# Design review of a minibinder against Centrin-1

The target is Centrin-1: MASGFKKPSAASTGQKRKVAPKPELTEDQKQEVREAFDLFDVDGSGTIDAKELKVAMRALGFEPRKEEMKKMISEVDREGTGKISFNDFLAVMTQKMSEKDTKEEILKAFRLFDDDETGKISFKNLKRVANELGENLTDEELQEMIDEADRDGDGEVNEEEFLRIMKKTSLY

The starting binder is: PLSAEEKERALEVLSRLRDEMSDDFYDALEDLFESDDYSREKFEEIIAEFKSRFAWNRLAYRAVAAQ

Modelled complex:
């Protein structure tokens, strides 16, 4: 057998983006989201004012940035009604809770690199991990990895920088 | 900027490599080649960014898996 893989069709998909399947919240999480929504659905209409979205998310332990809020509101309130349904809120929170779980897994990896617990990944840390895994990365390649991740120019990679380079896209 | 012929040739090469790259890497290159703003510098910037991201993700995944 010369090859064990298939080439997928090259049909144009430039107008389509692959969307990862949305994870499903547990029933306990759904109840938590319902309770937070209900705090702001004061008239029982099944909707909350879009202005309350940030406060409702804070009730669930999230602190969204201003740019994140603008993006989220534009996605769920496309018609500009100023109202957000429970289903819209649930969809947003399902995505946010999934991203929190992903963040925790990324930070587990961060701690494996930062085995001397300095709060940063040094060149020494990175080289150790590469050697332990049997990766053939040169010192130049390792330094390039540090340089690309290091936004504040201190020569090491902190948690925020690591999270940024590990994330696929930013919704926030 | 790329001529129409150059764009077609670049996209043909990219299509042949589709299975060897992530969706976001493919999309970034496709967008660049289809744009009127192509430059060698922009191409090299995309390559460098994704090379570094792939190396970090590979090492992180393998380190966690080795636990």
């Amino acid at each position: 057998m010369a090859s064990g893989f298939k080439k997928p069709s090259a049909a144009s998909t430039g107008q389509k983006r692959k969307v990862a399947p949305k994870p499903e919240l547990t029933e306990d999480q759904k109840q938590e989201v319902r309770e937070a929504f209900d705090l702001f659905d004061v008239d029982g209409s099944g909707t909350i004012d879009a202005k309350e979205l940030k406060v409702a998310m804070r009730a669930l332990g999230f602190e969204p940035r201003k740019e994140e809020m603008k993006k989220m509101i534009s996605e769920v309130d496309r018609e500009g009604t100023g109202k957000i349904s429970f289903n819209d809120f649930l969809a947003v929170m399902t995505q946010k809770m999934s991203e929190k779980d992903t963040k925790e897994e990324i930070l587990k990896a961060f701690r494996l690199f930062d085995d001397d617990e300095t709060g940063k990944i040094s060149f020494k840390n990175l080289k150790r991990v590469a050697n332990e895994l049997g990766e053939n990365l040169t010192d130049e390649e390792l330094q390039e990895m540090i340089d690309e991740a290091d936004r504040d120019g201190d020569g090491e990679v902190n948690e925020e920088e690591f999270l940024r380079i590990m994330k696929k896209t930013s919704l926030y | 900027p790329l001529s129409a012929e150059e764009k077609e040739r670049a996209l043909e090469v990219l299509s042949r490599l589709r299975d060897e790259m992530s969706d976001d890497f493919y999309d970034a290159l496709e967008d660049l080649f289809e744009s009127d703003d192509y430059s060698r510098e922009k191409f090299e910037e995309i390559i460098a960014e994704f090379k570094s991201r792939f190396a970090w993700n590979r090492l992180a995944y393998r380190a966690v898996a080795a636990q």

All structures and binding effects described here are computed predictions rather than measurements.

## Helix 2 and the hydrophobic pocket

Mutant 1 makes the binder replacements W56->F and A66->Q. W56 fills a target pocket that includes F113, L126, M145 and F162 and hydrogen-bonds to the M145 backbone, while A66 grazes target L133. With both applied, predicted binding is greatly reduced. No reliable pose emerges, so contacts cannot explain the loss, and neither replacement can be blamed alone. The starting design remains the running best.

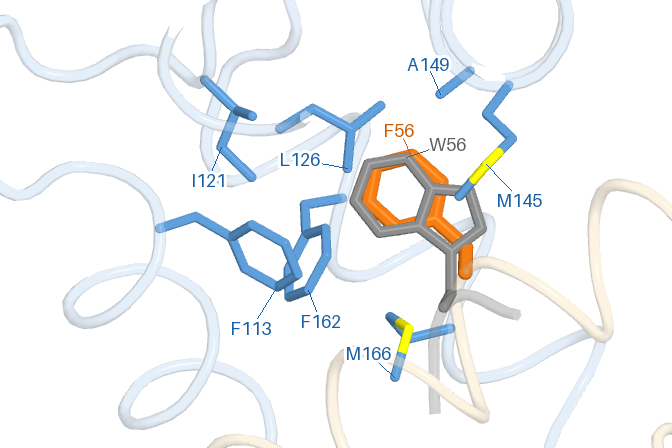
W56->F among target F113, L126, M145 and F162, with the old side chain gray, the new one orange and target residues blue. In every panel, a dashed line is a polar contact in that particular model; the discussion ignores those that don't recur across predictions.

Mutant 2 makes A55->R and A63->L. A55 rests on target M145, and A63 only brushes target L112, V129 and L133. Per the model, the pair probably boosts affinity, and it becomes the running best. In a shifted pose, R55 forms salt bridges with target E141 and E144, while L63 settles against target L112, F113 and V129. Charge pairing and fuller hydrophobic packing may both contribute.

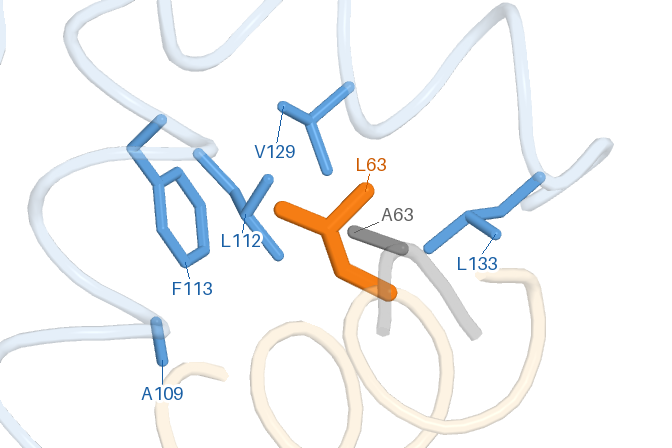
A63->L beside target L112, F113, V129 and L133.

Mutant 3 makes N57->Y and L59->R. N57 touches target M166 and T169, and L59 touches target E135 and M145. Carrying both, the binder is predicted to be far weaker than the running best. Its placement is uncertain, though burying a charge at 59 or crowding position 57 could be costly.

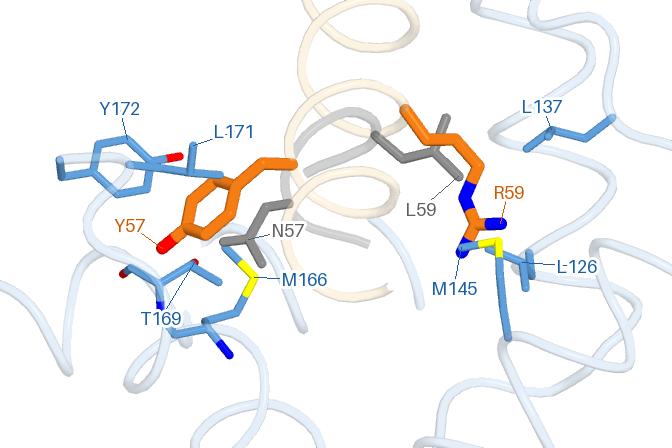
N57->Y and L59->R, laid onto the earlier pose, near target L137, M145, M166 and T169.

Mutant 4 makes R53->W and L59->W. R53 lies on target I165 and K168, near the like charge of R164, and L59 meets target E135 and M145. When these enter the running best, modelled binding is weakened. W53 adds target T169, and W59 reaches further hydrophobic residues, including target L126 and L142. However, the pose moves and binder R55 loses both salt bridges, which may outweigh the extra packing.

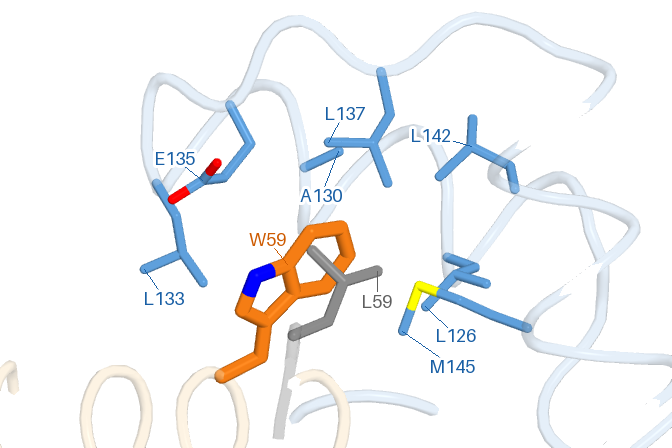
L59->W among target L126, L133, L137, L142 and M145.

Mutant 5 combines W56->F in the pocket, L59->W beside it, and R62->Q. R62 pairs with target E135 and hydrogen-bonds to the target L133 backbone. As modelled, the combination appears to impair binding. W59 again packs widely, but F56 reaches less of the pocket, Q62 keeps only packing on L133, and binder R55 loses its salt bridges. Added bulk apparently fails to repay the lost polar contacts.

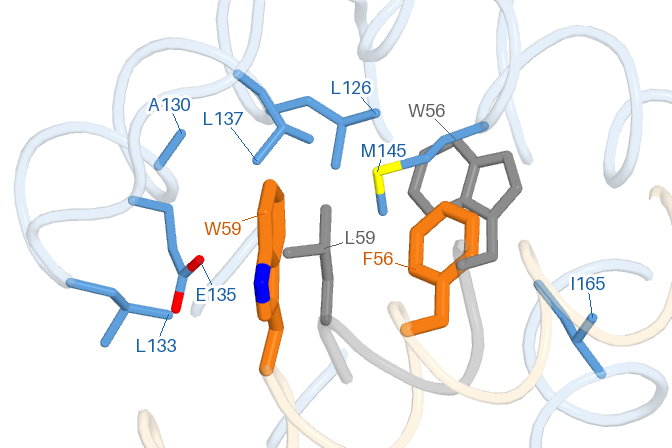
W56->F and L59->W near target L126, L137, M145 and I165.

## Helix 1 and the pocket's edges

Mutant 6 makes F43->E and K51->R, at helix 2 positions with no lasting target contact. With these applied, predicted binding is greatly enhanced, and both are carried forward. Neither new residue holds the target steadily, but the pose shifts and helix 1 engages: binder R9 pairs with target E105, and binder V13 packs against it. Binder R53 also moves clear of target R164. The benefit seems indirect and cannot be assigned to either replacement.

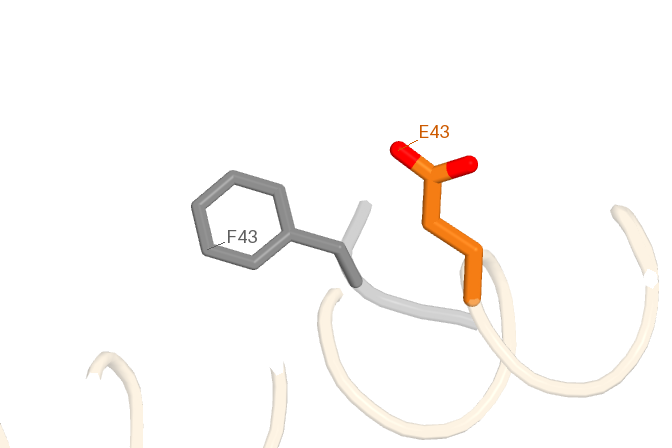
F43->E, with the old binder laid onto the new pose and no target residue near enough to draw.

Mutant 7 makes L17->F and D27->P in helix 1. L17 sits on target T102 and I106, while D27 has no steady partner. Per the model, the pair probably does not alter affinity, and it is not kept. F17 extends to target M166 and K167, but any gain may be offset by placing proline in a helix.

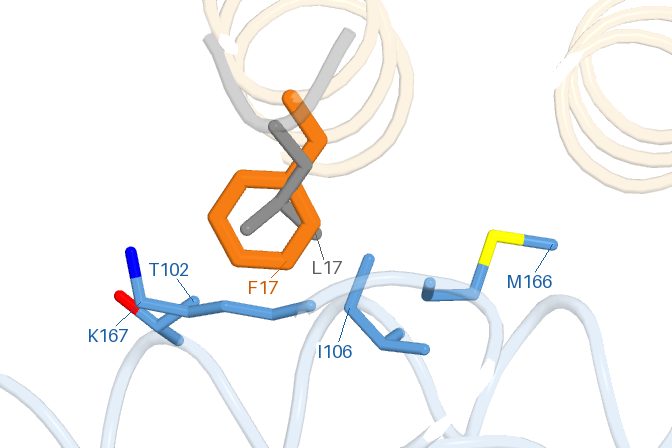
L17->F beside target T102, I106, M166 and K167.

Mutant 8 makes R9->H, R62->H and L63->R. The two arginines pair with target E105 and E135 respectively, and L63 covers target L112, F113 and V129. This binder is predicted to be weaker than the running best. Both salt bridges vanish and helix 1 loosens. R63 pairs with target E132 but leaves F113 and approaches the positive R128, probably a poor trade on a hydrophobic patch.

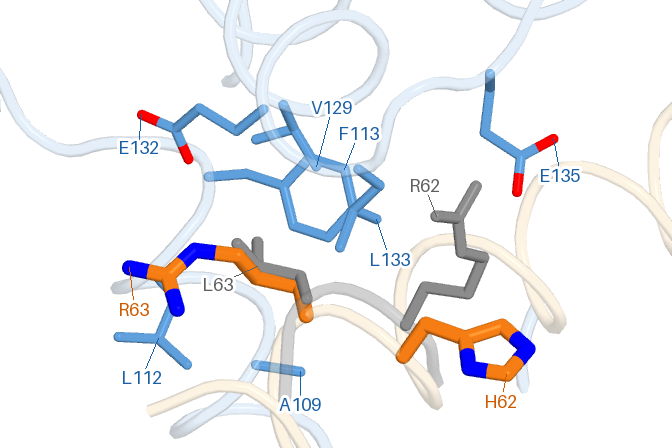
L63->R and R62->H near target L112, F113, E132 and E135.

Mutant 9 makes L17->F and E30->L. L17 contacts target T102 and I106, and E30 skims target K7. When they are introduced, computed binding is sharply weakened. The pose changes, neither new residue finds a steady partner, and helix 1 releases target E105. Since F17 is tolerated in mutant 7, the likelier cause is L30 or the combination.

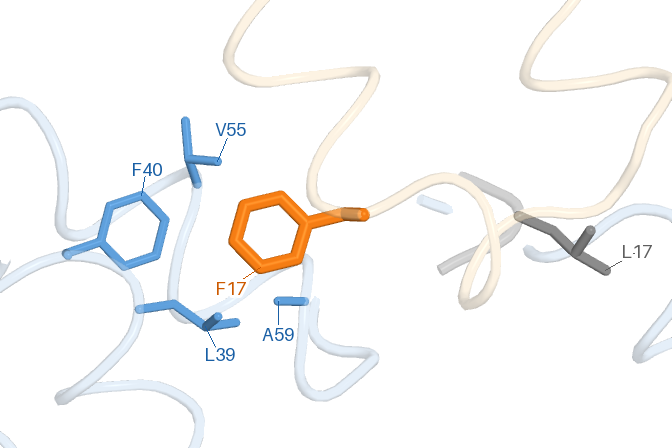
L17->F, with the old binder laid onto the new pose, near target L39, F40, V55 and A59.

Mutant 10 makes R9->I, R62->A and L63->S, at the residues facing target E105, E135 and the L112 patch. The modelled set appears to impair binding. I9 has no steady contact, A62 only touches target L133, and S63 hardly reaches the patch. As in mutant 8, lost salt bridges and poorer packing plausibly act together.

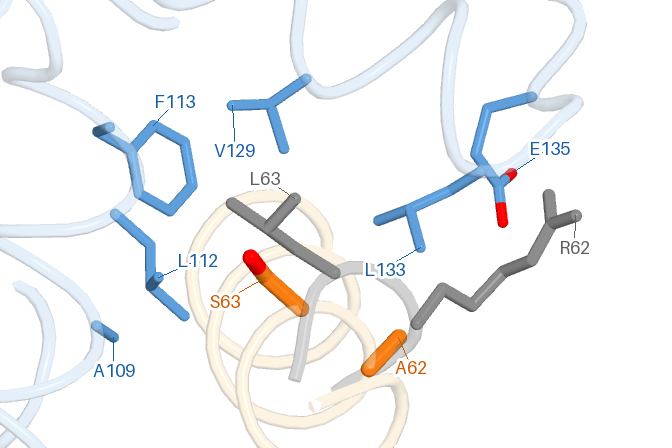
L63->S and R62->A near target L112, V129, L133 and E135.

## Position 56 and its neighbours

Mutant 11 makes Y26->E, D27->R and W56->Y. Y26 and D27 lack steady partners, whereas W56 occupies the pocket. With these applied, predicted binding falls steeply. There is no dependable pose to interpret. A buried tyrosine hydroxyl could be unfavorable, but the helix 1 replacements may also matter.

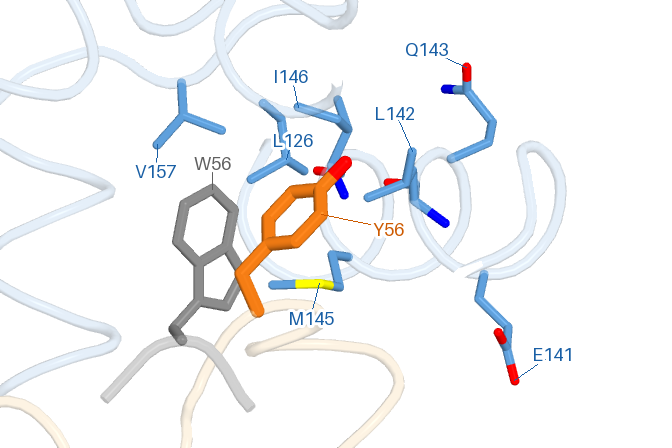
W56->Y, laid onto the earlier pose, near target L126, M145, I146 and V157.

Mutant 12 makes L2->K, R55->L and W56->F. L2 touches target K108, R55 contacts target E144 and M145, and W56 fills the pocket. Per the model, the set probably boosts affinity, and it becomes the running best. K2 makes no lasting contact, L55 lies on target L137 and M145, and F56 nests among target L126, M145, A149, F162 and I165. Phenylalanine therefore fits in this context, despite mutants 1 and 5, perhaps because L55 and the shifted pose complement the smaller ring.

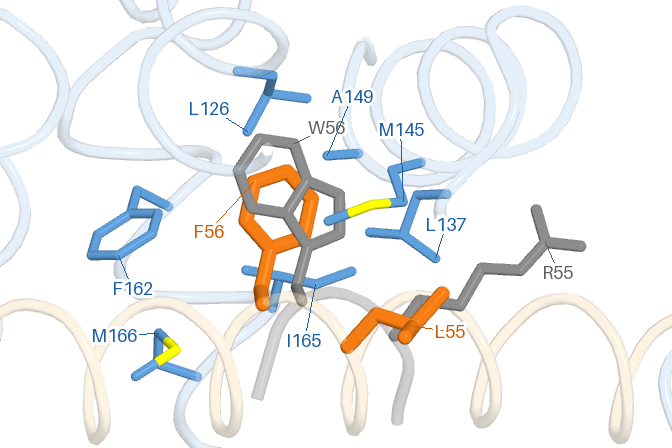
W56->F and R55->L among target L126, L137, M145, F162 and I165.

## The acidic rim and the flanking contacts

Mutant 13 makes L17->M, R51->Y and R58->Y. L17 touches target T102, I106 and K167, R51 now pairs with target E144, and R58 pairs with target E135. Carrying these, the binder is predicted to be far weaker than the running best. Y58 hydrogen-bonds to E135, but both salt bridges go and helix 1 leaves T102. Neutral rings probably suit this acidic rim less well than arginines.

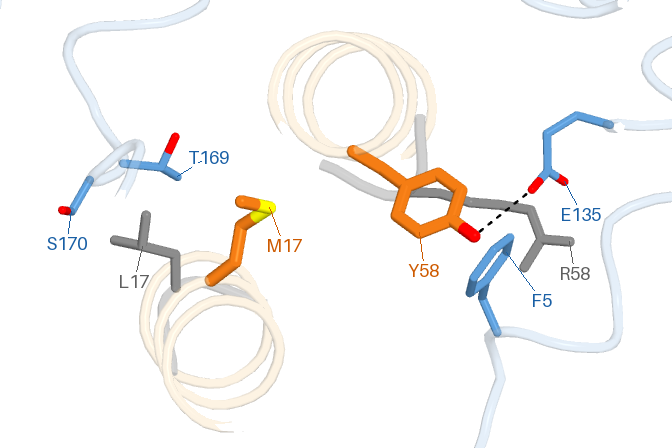
L17->M and R58->Y, with the old binder laid onto the new pose, near target F5, E135, T169 and S170.

Mutant 14 makes D24->E and Y26->E, whose original residues touch target K168 and P8 respectively. When they are introduced, modelled binding is essentially unchanged, and the running best stands. E24 only grazes target K168 and T169, and E26 has no steady partner, suggesting these outlying contacts contribute little.

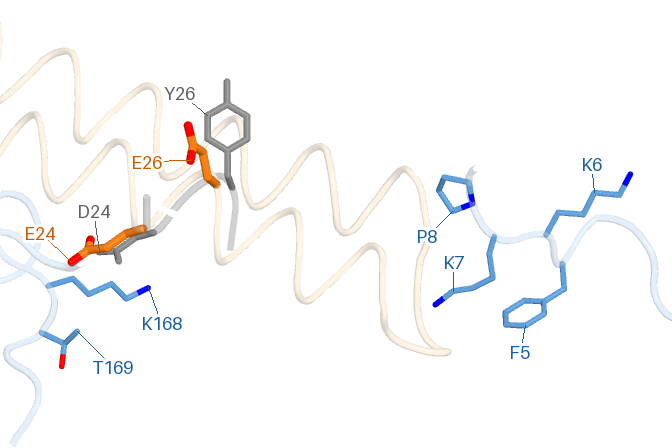
Y26->E and D24->E near target K7, P8, K168 and T169.

Mutant 15 makes E30->R and S52->V. E30 has no lasting contact, and S52 rests on target E148. As modelled, the pair appears to impair binding severely. R30 stays unengaged and V52 adds target E144 and M145, but binder V13 and R16 lose target T102. A branched side chain at 52 may lever the binder aside, although the charge reversal could also contribute.

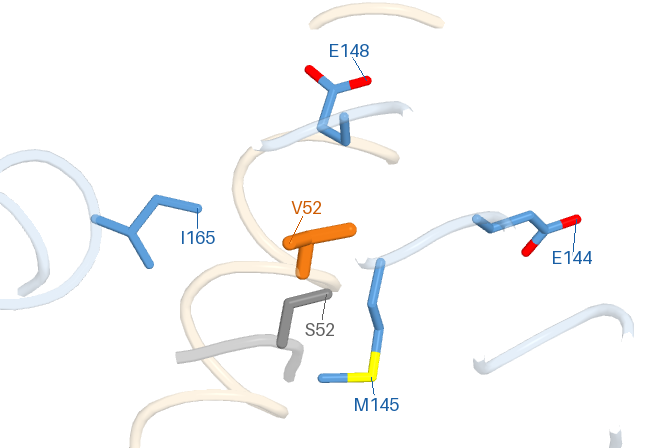
S52->V beside target E144, M145, E148 and I165.

Mutant 16 makes F25->W, R51->P and L55->K. F25 has no steady partner, R51 pairs with target E144, and L55 covers target L137 and M145. With these applied, predicted binding is greatly reduced. K55 pairs with target E141 but leaves L137, W25 and P51 hold nothing steadily, and helix 1 slips off target T102 and E105. Proline may distort helix 2 as well as removing a salt bridge.

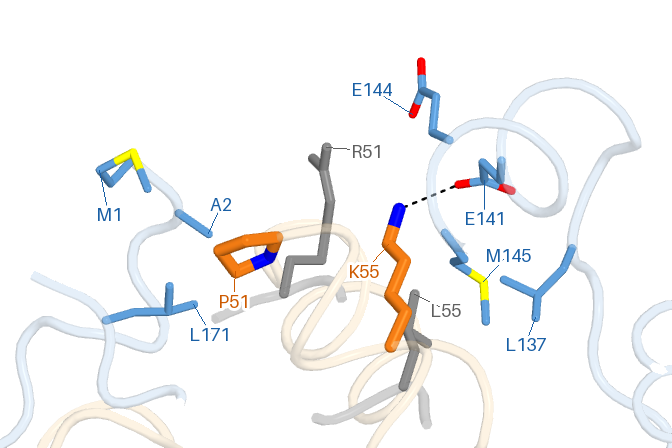
L55->K and R51->P near target L137, E141, E144 and M145.

Mutant 17 makes Y26->M and E30->Q. Y26 touches target P8, and E30 is unengaged. Per the model, affinity probably stays about the same, and neither is kept. M26 loses P8 and Q30 just brushes it, again suggesting a dispensable contact.

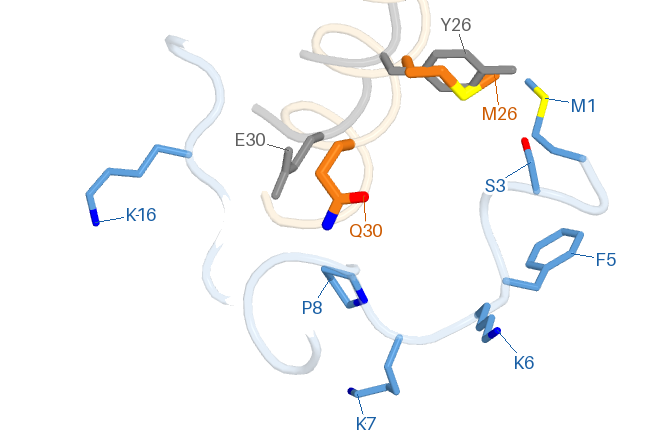
Y26->M and E30->Q near target F5, K7, P8 and K16.

Mutant 18 makes E20->D, E49->R and V64->I. E20 pairs with target K167, while E49 and V64 skim target E148 and L112 respectively. This binder is predicted to be much weaker than the running best. R49 packs against E148 and I64 against target E105 and A109, but D20 loses the salt bridge and helix 1 leaves target T102. The shorter acid may lack reach, or I64 may displace binder V13 from E105.

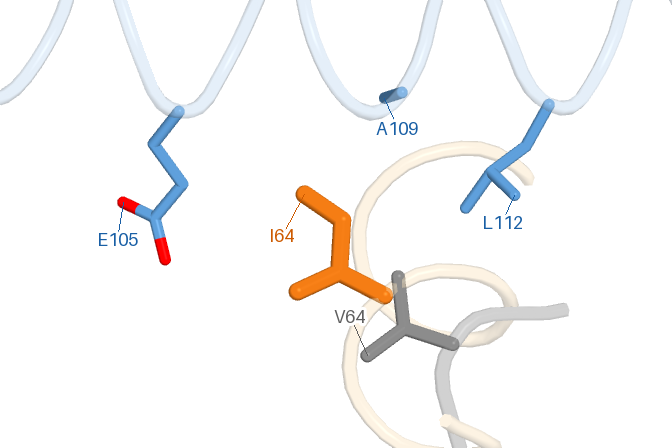
V64->I beside target E105, A109 and L112.

Mutant 19 makes A10->Y and R51->I. A10 grazes target E105, and R51 pairs with target E144. When these enter the running best, computed binding is greatly weakened. Y10 lies on target E105 and K108, but I51 has no steady partner, and contacts with target M166 and K168 are lost elsewhere. Either the missing salt bridge or the added bulk could be responsible.

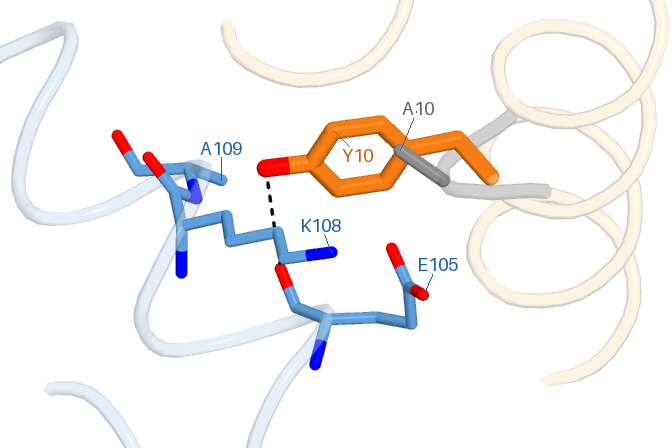
A10->Y beside target E105, K108 and A109.

## The whole interface

The overall best is mutant 12, with a confidently modelled interface and far better predicted binding than the start. It carries L2->K, F43->E, K51->R, A55->L, W56->F and A63->L.

Its sequence is: PKSAEEKERALEVLSRLRDEMSDDFYDALEDLFESDDYSREKEEEIIAEFRSRFLFNRLAYRLVAAQ

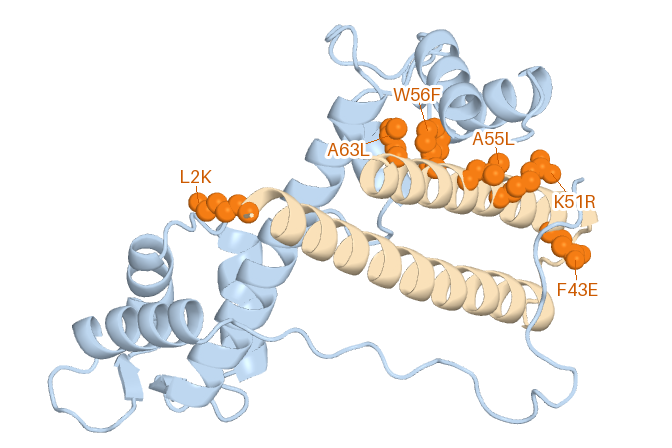
The final complex, with the target pale blue, the binder pale orange and side chains that differ from the start as orange spheres.

The predictions favor a hydrophobic face on binder helix 2. Position 56 takes tryptophan or, in a suitable context, phenylalanine, to fill the target pocket around L126, M145 and F162. Leucines at 55 and 59 cover target L137 and M145, and another at 63 covers target L112, F113 and V129. Around this core, arginines at 51, 58 and 62 meet target E144 and E135, and position 52 stays small.

They also favor keeping helix 1 seated, with binder V13, R16 and L17 around target T102 and binder E20 paired with target K167. Losing part of this grip accompanies many of the predicted declines, even when new contacts form elsewhere.

Because every mutant combines replacements, the cautions are inferences. The predictions argue against removing the rim arginines, placing arginine or tryptophan at 59, or making 63 polar. Positions 24 and 26 appear more tolerant, but even replacements with no steady target contact can move the whole binder.